The target was large ribosomal subunit protein uL11 from Aeropyrum.

Target sequence: MVKGSQVKPSTTELLLKAVSAKAPSGDPIHQKIGDLPFEKIVEIAIEKKPDLLAKTLKAAVKTILGSARSIGVTVDGKDPKEVTRQVDEGVYDAVLAKYEEKWEEAEG

Starting minibinder sequence: SYKERERRRKKKLARKLLKKLKRIYKNGAEDALKEYAKIFKRIAREILNKELVKVYSEQFLEHEKEGDAERAYRLALRILKKVIAQ

Modelled complex:
Amino acid sequence: MVKGSQVKPSTTELLLKAVSAKAPSGDPIHQKIGDLPFEKIVEIAIEKKPDLLAKTLKAAVKTILGSARSIGVTVDGKDPKEVTRQVDEGVYDAVLAKYEEKWEEAEG
Amino acid sequence: SYKERERRRKKKLARKLLKKLKRIYKNGAEDALKEYAKIFKRIAREILNKELVKVYSEQFLEHEKEGDAERAYRLALRILKKVIAQ
């Protein structure tokens, strides 16, 4: 924790903690550091709502997926780029529907 | 195509239901929750796929159980706005 103020965890820190990794991959394309279920990505998106510019849960989730990709975290055993395409195609709509009220009511 | 005609049909119905939903909300009808339930039944039957029906019906039923007309309204509103935007 940084002295003199409360510091909220970054998206990277939340992702690293979730996969129990100490640092991002030095080579995210070829060296993955862990895998997360899609619902964990949704939970992180809601937690980060005040810090995100996204106006919808789907948009926020895609932002978190981009962060996961950049540090070498896979989602549901897949590259986050593929998961992002599946989100756009509606594959995850039922999962997202479970969290829409929580997103709407979250501060941010 | 068949998919595009279904999408347009669902959007048209969603706009009609949205107008009705907003009128009920604005007028503050004493039976508002019952009227929202009628609208939700149409949404579930005529607009949503099976997976979404299951998820949203569980949420709507919880709001009914609690007598939470505001959240029942907001749930129906959210669904209809998304369908219209597709």

All structures and binding effects described here were computed, not measured.

## Design 1: L52F

The binder mutation L52F left predicted binding essentially unchanged. In helix 3, L52 rested against target residues D93 and A94, and the larger phenylalanine kept those contacts while also reaching target A97. The site apparently had room for an aromatic ring but gained little from it. The starting design remained the baseline, the best design so far.

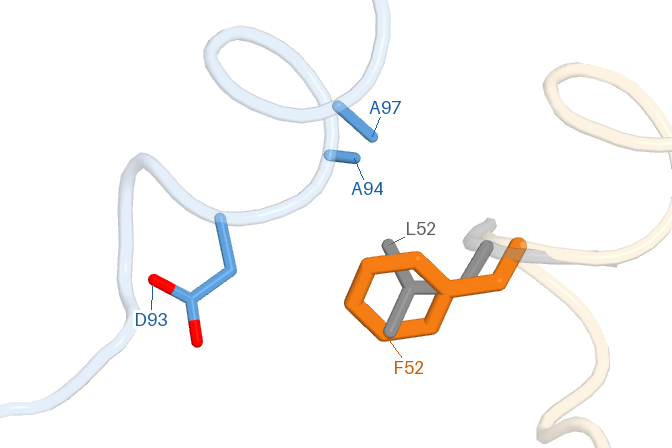
Binder mutation L52F is shown with the old side chain in gray, the new one in orange and target residues D93, A94 and A97 in blue. Throughout, dashed lines are the polar contacts of just the one model drawn; a bond that most other predictions lack is treated as absent in the text.

## Design 2: L52F/R71E

With L52F/R71E, predicted binding was greatly reduced. R71, in binder helix 4, had formed salt bridges with target E101 and E105, whereas the variant could not be placed reliably on the target. Since L52F alone had been tolerated, R71E was the likely cause: it would set a negative charge against negatively charged glutamates. Neither mutation was kept.

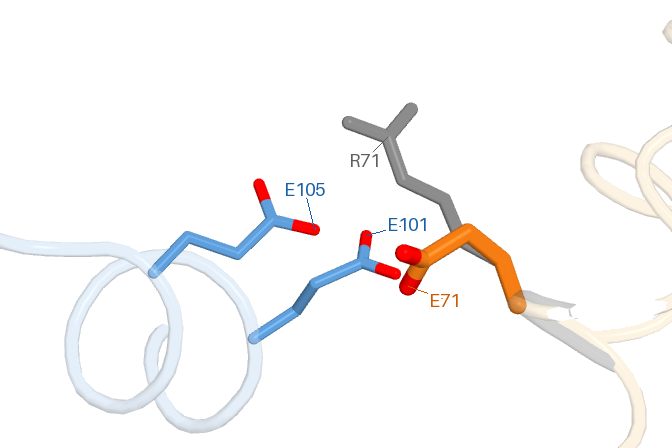
R71E is shown near target E101 and E105, with the variant laid onto the baseline's pose.

## Design 3: E51K/Y56F

E51K/Y56F, both in binder helix 3, sharply reduced predicted binding. Binder E51 had only grazed target A94, while Y56 lay against target A97 and hydrogen-bonded to target E100. No dependable bound arrangement emerged for the variant. Phenylalanine lacks the hydroxyl needed for that bond, a plausible explanation, although the charge reversal at position 51 could also have contributed. The baseline stayed as it was.

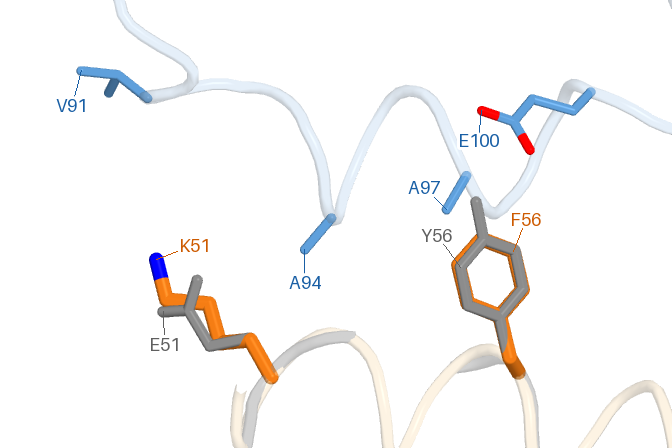
E51K and Y56F appear with target V91, A94, A97 and E100, with the variant superimposed on the baseline's pose.

## Design 4: K41R/A76V

Predicted binding was improved by K41R/A76V. Neither position, in binder helices 2 and 4 respectively, made a persistent contact with the target before or after. Elsewhere, binder K82 now nestled against target E100, its existing salt-bridge partner. Arginine preserves the positive charge and valine adds hydrophobic bulk, so the pair may have adjusted how the binder's helices sat together. Neither could be credited alone, and both entered the new baseline.

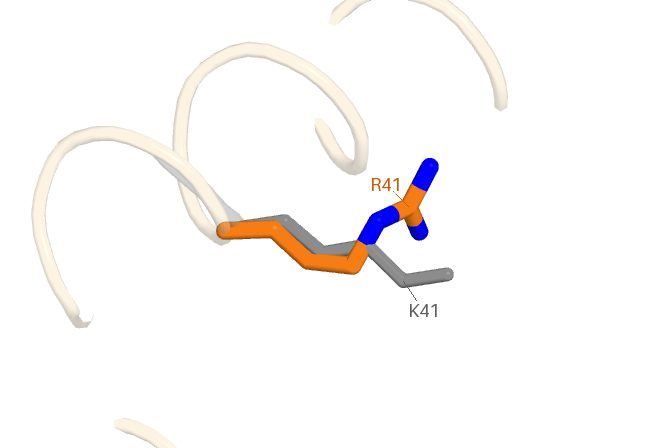
K41R is shown with no target residue close enough to be drawn.

## Design 5: L52I

On the new baseline, L52I greatly reduced predicted binding. Isoleucine still touched target D93 but traded target A94 for A97, while binder E51 settled against target A94 and binder Y56 against target E100. These contacts did not readily explain so large a loss. Isoleucine branches closer to the backbone than either leucine or the tolerated phenylalanine, a shape that may have fitted this helical site poorly. L52 was retained.

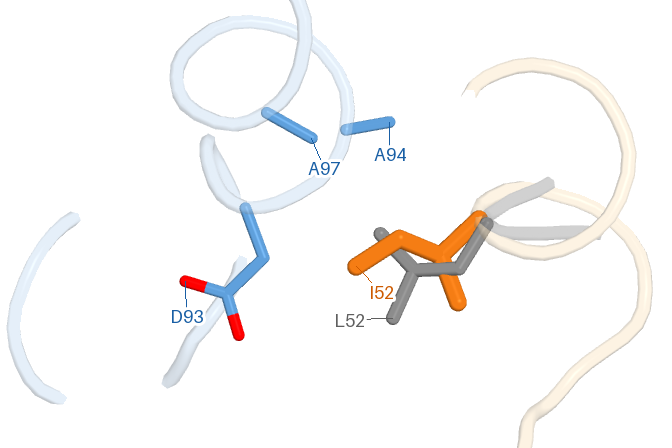
L52I is shown beside target D93, A94 and A97.

## Design 6: K82A

Predicted binding was much reduced with K82A, in binder helix 4. The lysine had lain along target E100 and formed a salt bridge with it, but alanine made no lasting target contact. Binder R78 picked up a salt bridge to E100, evidently without making up the loss. This suggested that position 82 needed a long, positive side chain of its own, and the lysine stayed.

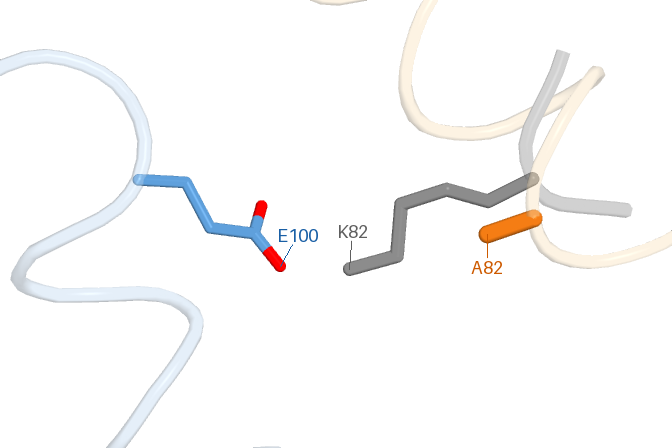
K82A is shown next to target E100.

## Design 7: L52E

L52E strongly reduced predicted binding. Leucine had offered a nonpolar surface to target D93 and A94, and with glutamate there, the binder's placement became uncertain. A carboxylate would probably be repelled by the aspartate and would be a poor partner for the alanine's methyl group. The mutation was dropped.

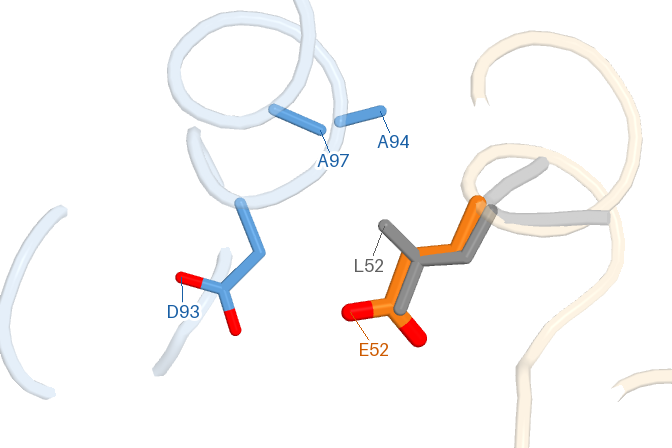
L52E appears with target D93, A94 and A97.

## Design 8: K50P

K50P, in binder helix 3, improved predicted binding. Neither lysine nor proline consistently touched the target, so direct contacts did not account for the gain. Proline restricts the backbone and usually disrupts the middle of a helix, but often suits its first turn. Here it may have steadied the stretch leading into binder L52, V55 and Y56. The baseline now carried K41R/K50P/A76V.

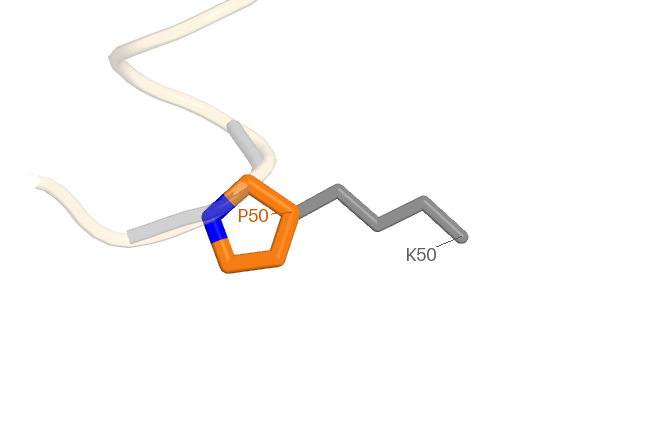
K50P is shown with no target residue near enough to include.

## Design 9: I24T/A29G

Adding I24T/A29G reduced predicted binding. Binder position 24, in helix 1, and position 29, in a loop, had no sustained target contact in either version, yet binder K82 lost its close fit against target E100. Threonine is smaller and more polar than isoleucine, and glycine makes a backbone more flexible, so either could have loosened the fold. The pair was not carried forward.

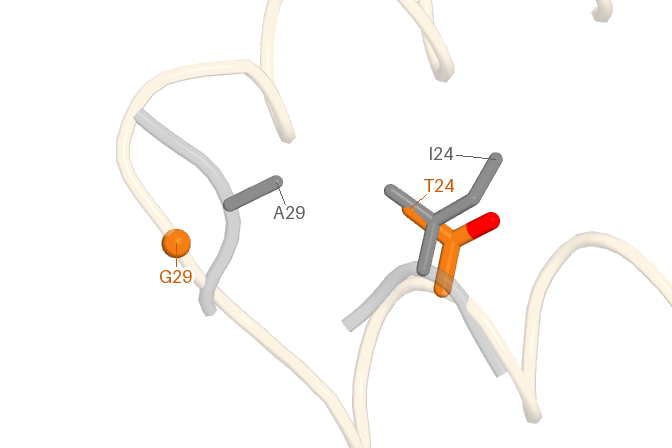
I24T and A29G are shown without target residues, none being close enough to draw.

## Design 10: E46D

Predicted binding was about the same with E46D, which shortened an acidic side chain in binder helix 2. Neither residue engaged the target steadily. Elsewhere, binder V55 gained contact with target A94, and binder R74 formed a salt bridge with target E105. Extra contacts in a model therefore did not necessarily mean a better design, and the baseline kept E46.

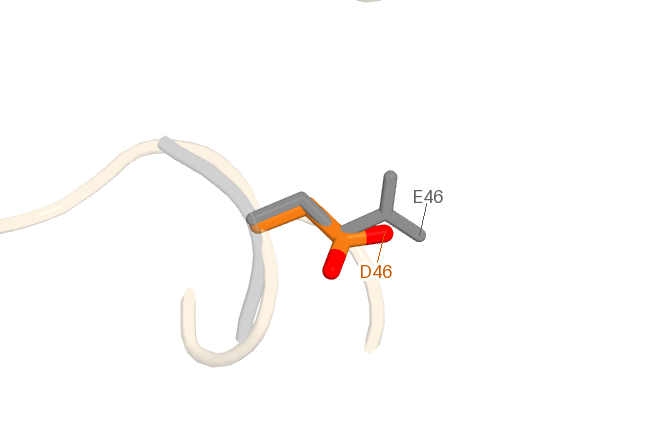
E46D is shown with no target residue in drawing range.

## Design 11: R71Q

R71Q left predicted binding greatly reduced. The arginine's salt bridges to target E101 and E105 gave way to a glancing contact between glutamine and E105, although binder R78 now lay against target E104. Glutamine is polar, but shorter and uncharged. Together with design 2, this suggested that position 71 needed positive charge and reach, and that merely avoiding repulsion was not enough. R71 stayed.

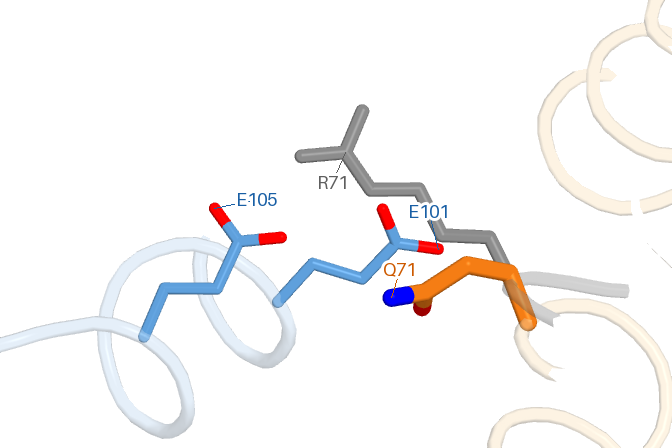
R71Q is shown with target E101 and E105.

## Design 12: K26R/A29G

The pair K26R/A29G reduced predicted binding. Neither the helix 1 position nor the loop position of the binder held a stable target contact before or after, leaving the result unexplained by contacts. A29G had also been part of design 9, which made a more flexible loop a reasonable suspect, but it was never tested alone. Both mutations were discarded.

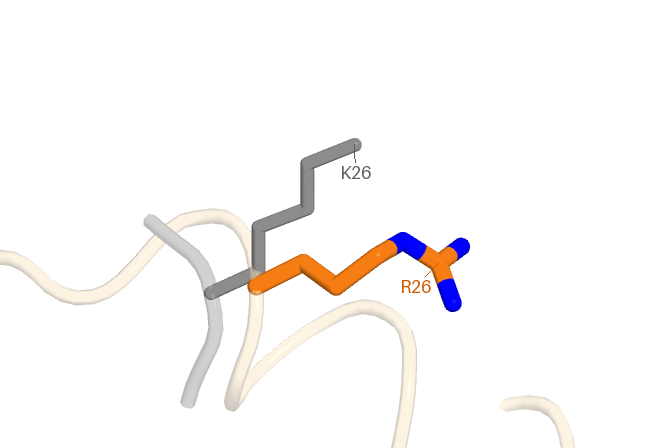
K26R appears with no target residue close enough to show.

## Design 13: Y56I

A large reduction in predicted binding followed Y56I. Tyrosine had covered target A97 and hydrogen-bonded to target E100, while the isoleucine variant had no well-defined position on the target. Isoleucine supplies neither the flat ring nor the hydroxyl. This design isolated the importance of binder Y56, which was retained, although it could not separate the roles of those features.

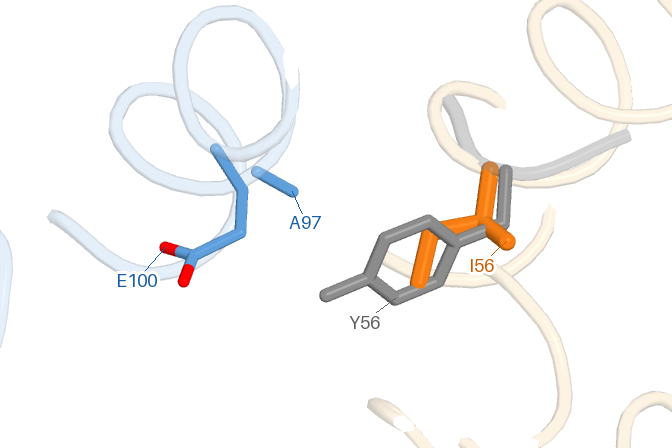
Y56I is shown beside target A97 and E100.

## Design 14: R74E

R74E, in binder helix 4, reduced predicted binding severely. Arginine had only brushed target E104, and glutamate made no regular target contact. Binder R78 also lost its salt bridge to E104 and binder K82 its snug contact with target E100, though binder V55 gained contact with target A94. A negative charge probably weakened the attraction between this basic helix and the acidic target surface, since charges act beyond touching distance. The baseline kept R74.

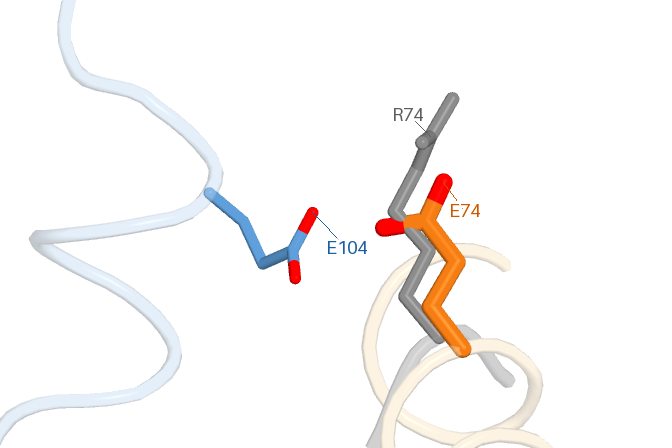
R74E is shown near target E104.

## Design 15: V53A/V76A

Predicted binding was reduced by V53A/V76A, which trimmed a side chain in binder helix 3 and undid the earlier mutation in helix 4. Neither position was in steady contact with the target, as valine or as alanine. Close packing against target E100 shifted from binder K82 to binder Y56. That K82 contact had first appeared alongside V76, consistent with a supporting role for the valine, but each design included a second mutation. Both valines were kept.

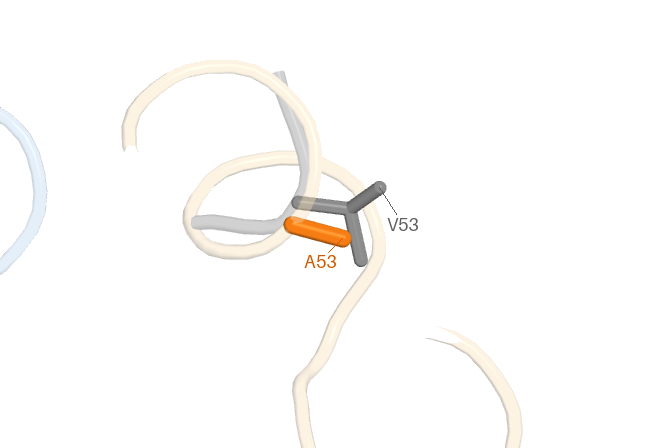
V53A is shown with no target residue near enough to be drawn.

## Design 16: V55L/R78Y

With V55L/R78Y, predicted binding was sharply reduced. Binder V55, in helix 3, had sat against target A97 and K98. Binder R78, in helix 4, had stretched across target E100 and E101 and formed a salt bridge with target E104. The variant yielded no trustworthy complex. Tyrosine removed a positive charge and leucine might have crowded its neighbors, but their effects could not be separated, and neither was adopted.

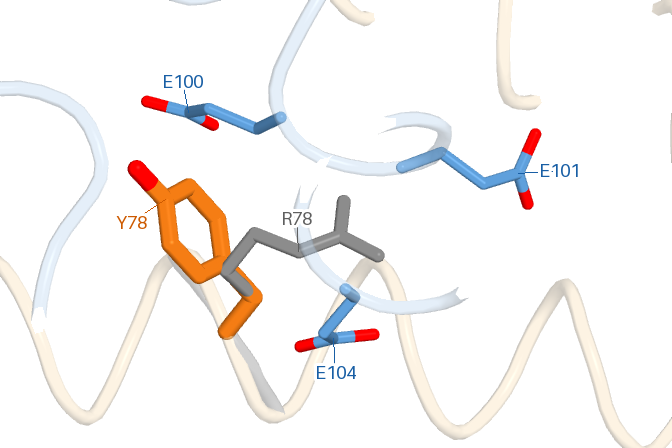
R78Y is shown with target E100, E101 and E104, with the variant overlaid on the baseline's pose.

## Design 17: E46D/K82A

E46D/K82A greatly reduced predicted binding. Binder position 46 again made no lasting target contact, while alanine at position 82 gave up the packing and salt bridge with target E100. E46D alone had made little difference and K82A alone had been very damaging on the previous baseline, so the missing lysine most likely explained the result. The baseline did not change.

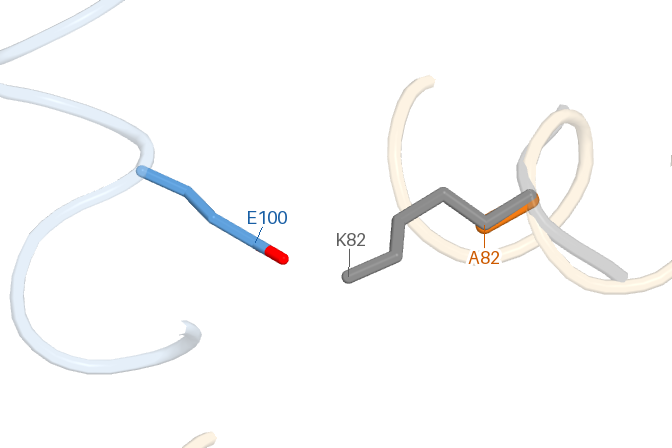
K82A appears beside target E100.

## Design 18: R78W

Predicted binding was strongly reduced by R78W. Whereas arginine had lain over target E100 and E101 and paired with target E104, the tryptophan variant could not be positioned with any certainty. A broad, rigid, uncharged ring was probably a poor substitute for a flexible, positive side chain among glutamates, a reading that also fitted the tyrosine in design 16. R78 was retained.

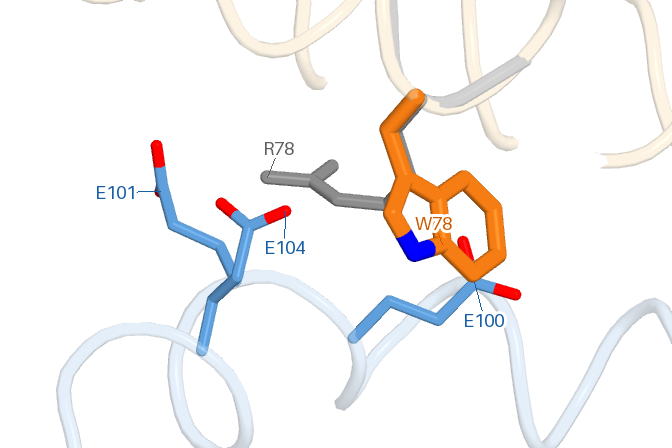
R78W is shown with target E100, E101 and E104, with the variant laid onto the baseline's pose.

## The final design

The best design overall was design 8, carrying K41R/K50P/A76V. Its predicted binding was greatly improved over the start, and its interface was modelled with confidence.

Final sequence: SYKERERRRKKKLARKLLKKLKRIYKNGAEDALKEYAKIFRRIAREILNPELVKVYSEQFLEHEKEGDAERAYRLVLRILKKVIAQ

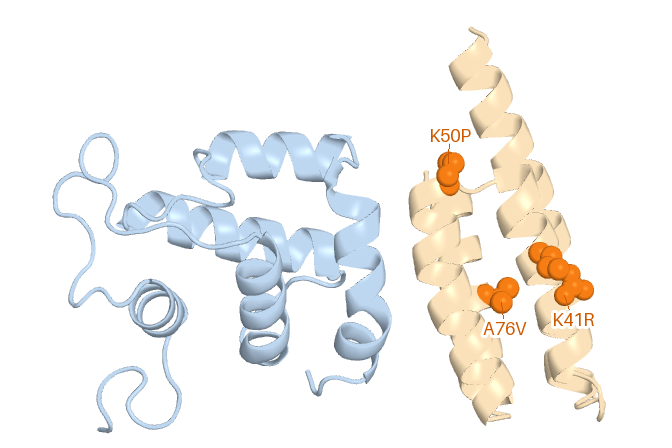
The whole final complex is shown with the target in pale blue, the binder in pale orange and the side chains changed by K41R/K50P/A76V as orange spheres.

## What the predictions favored

Against this helical, largely acidic site, the predictions favored long, positive side chains on binder helix 4: R71 for target E101 and E105, R78 for target E104, and K82 for target E100. Even the peripheral binder R74 fared far better as arginine than as glutamate.

Binder helix 3 supplied close packing and hydrogen bonds. Position 52 accepted hydrophobic leucine or phenylalanine against target D93 and A94, and position 56 favored tyrosine, which could both cover target A97 and bond to target E100. Binder E51 rested on target A94, and binder V55 on target A97 and K98, though neither was mutated alone. Binder Q59 and H63 hydrogen-bonded to the target's A97 backbone and E101 respectively, and were never varied.

The predictions argued against neutralizing or reversing the helix 4 charges, against aromatic rings at binder position 78, against isoleucine or glutamate at 52, and against replacing Y56. Paired mutations that shrank nonpolar side chains outside the interface were also disfavored. Gains in predicted binding came from leaving the contact residues intact and changing positions off the interface, possibly by steadying the helices that presented those residues to the target.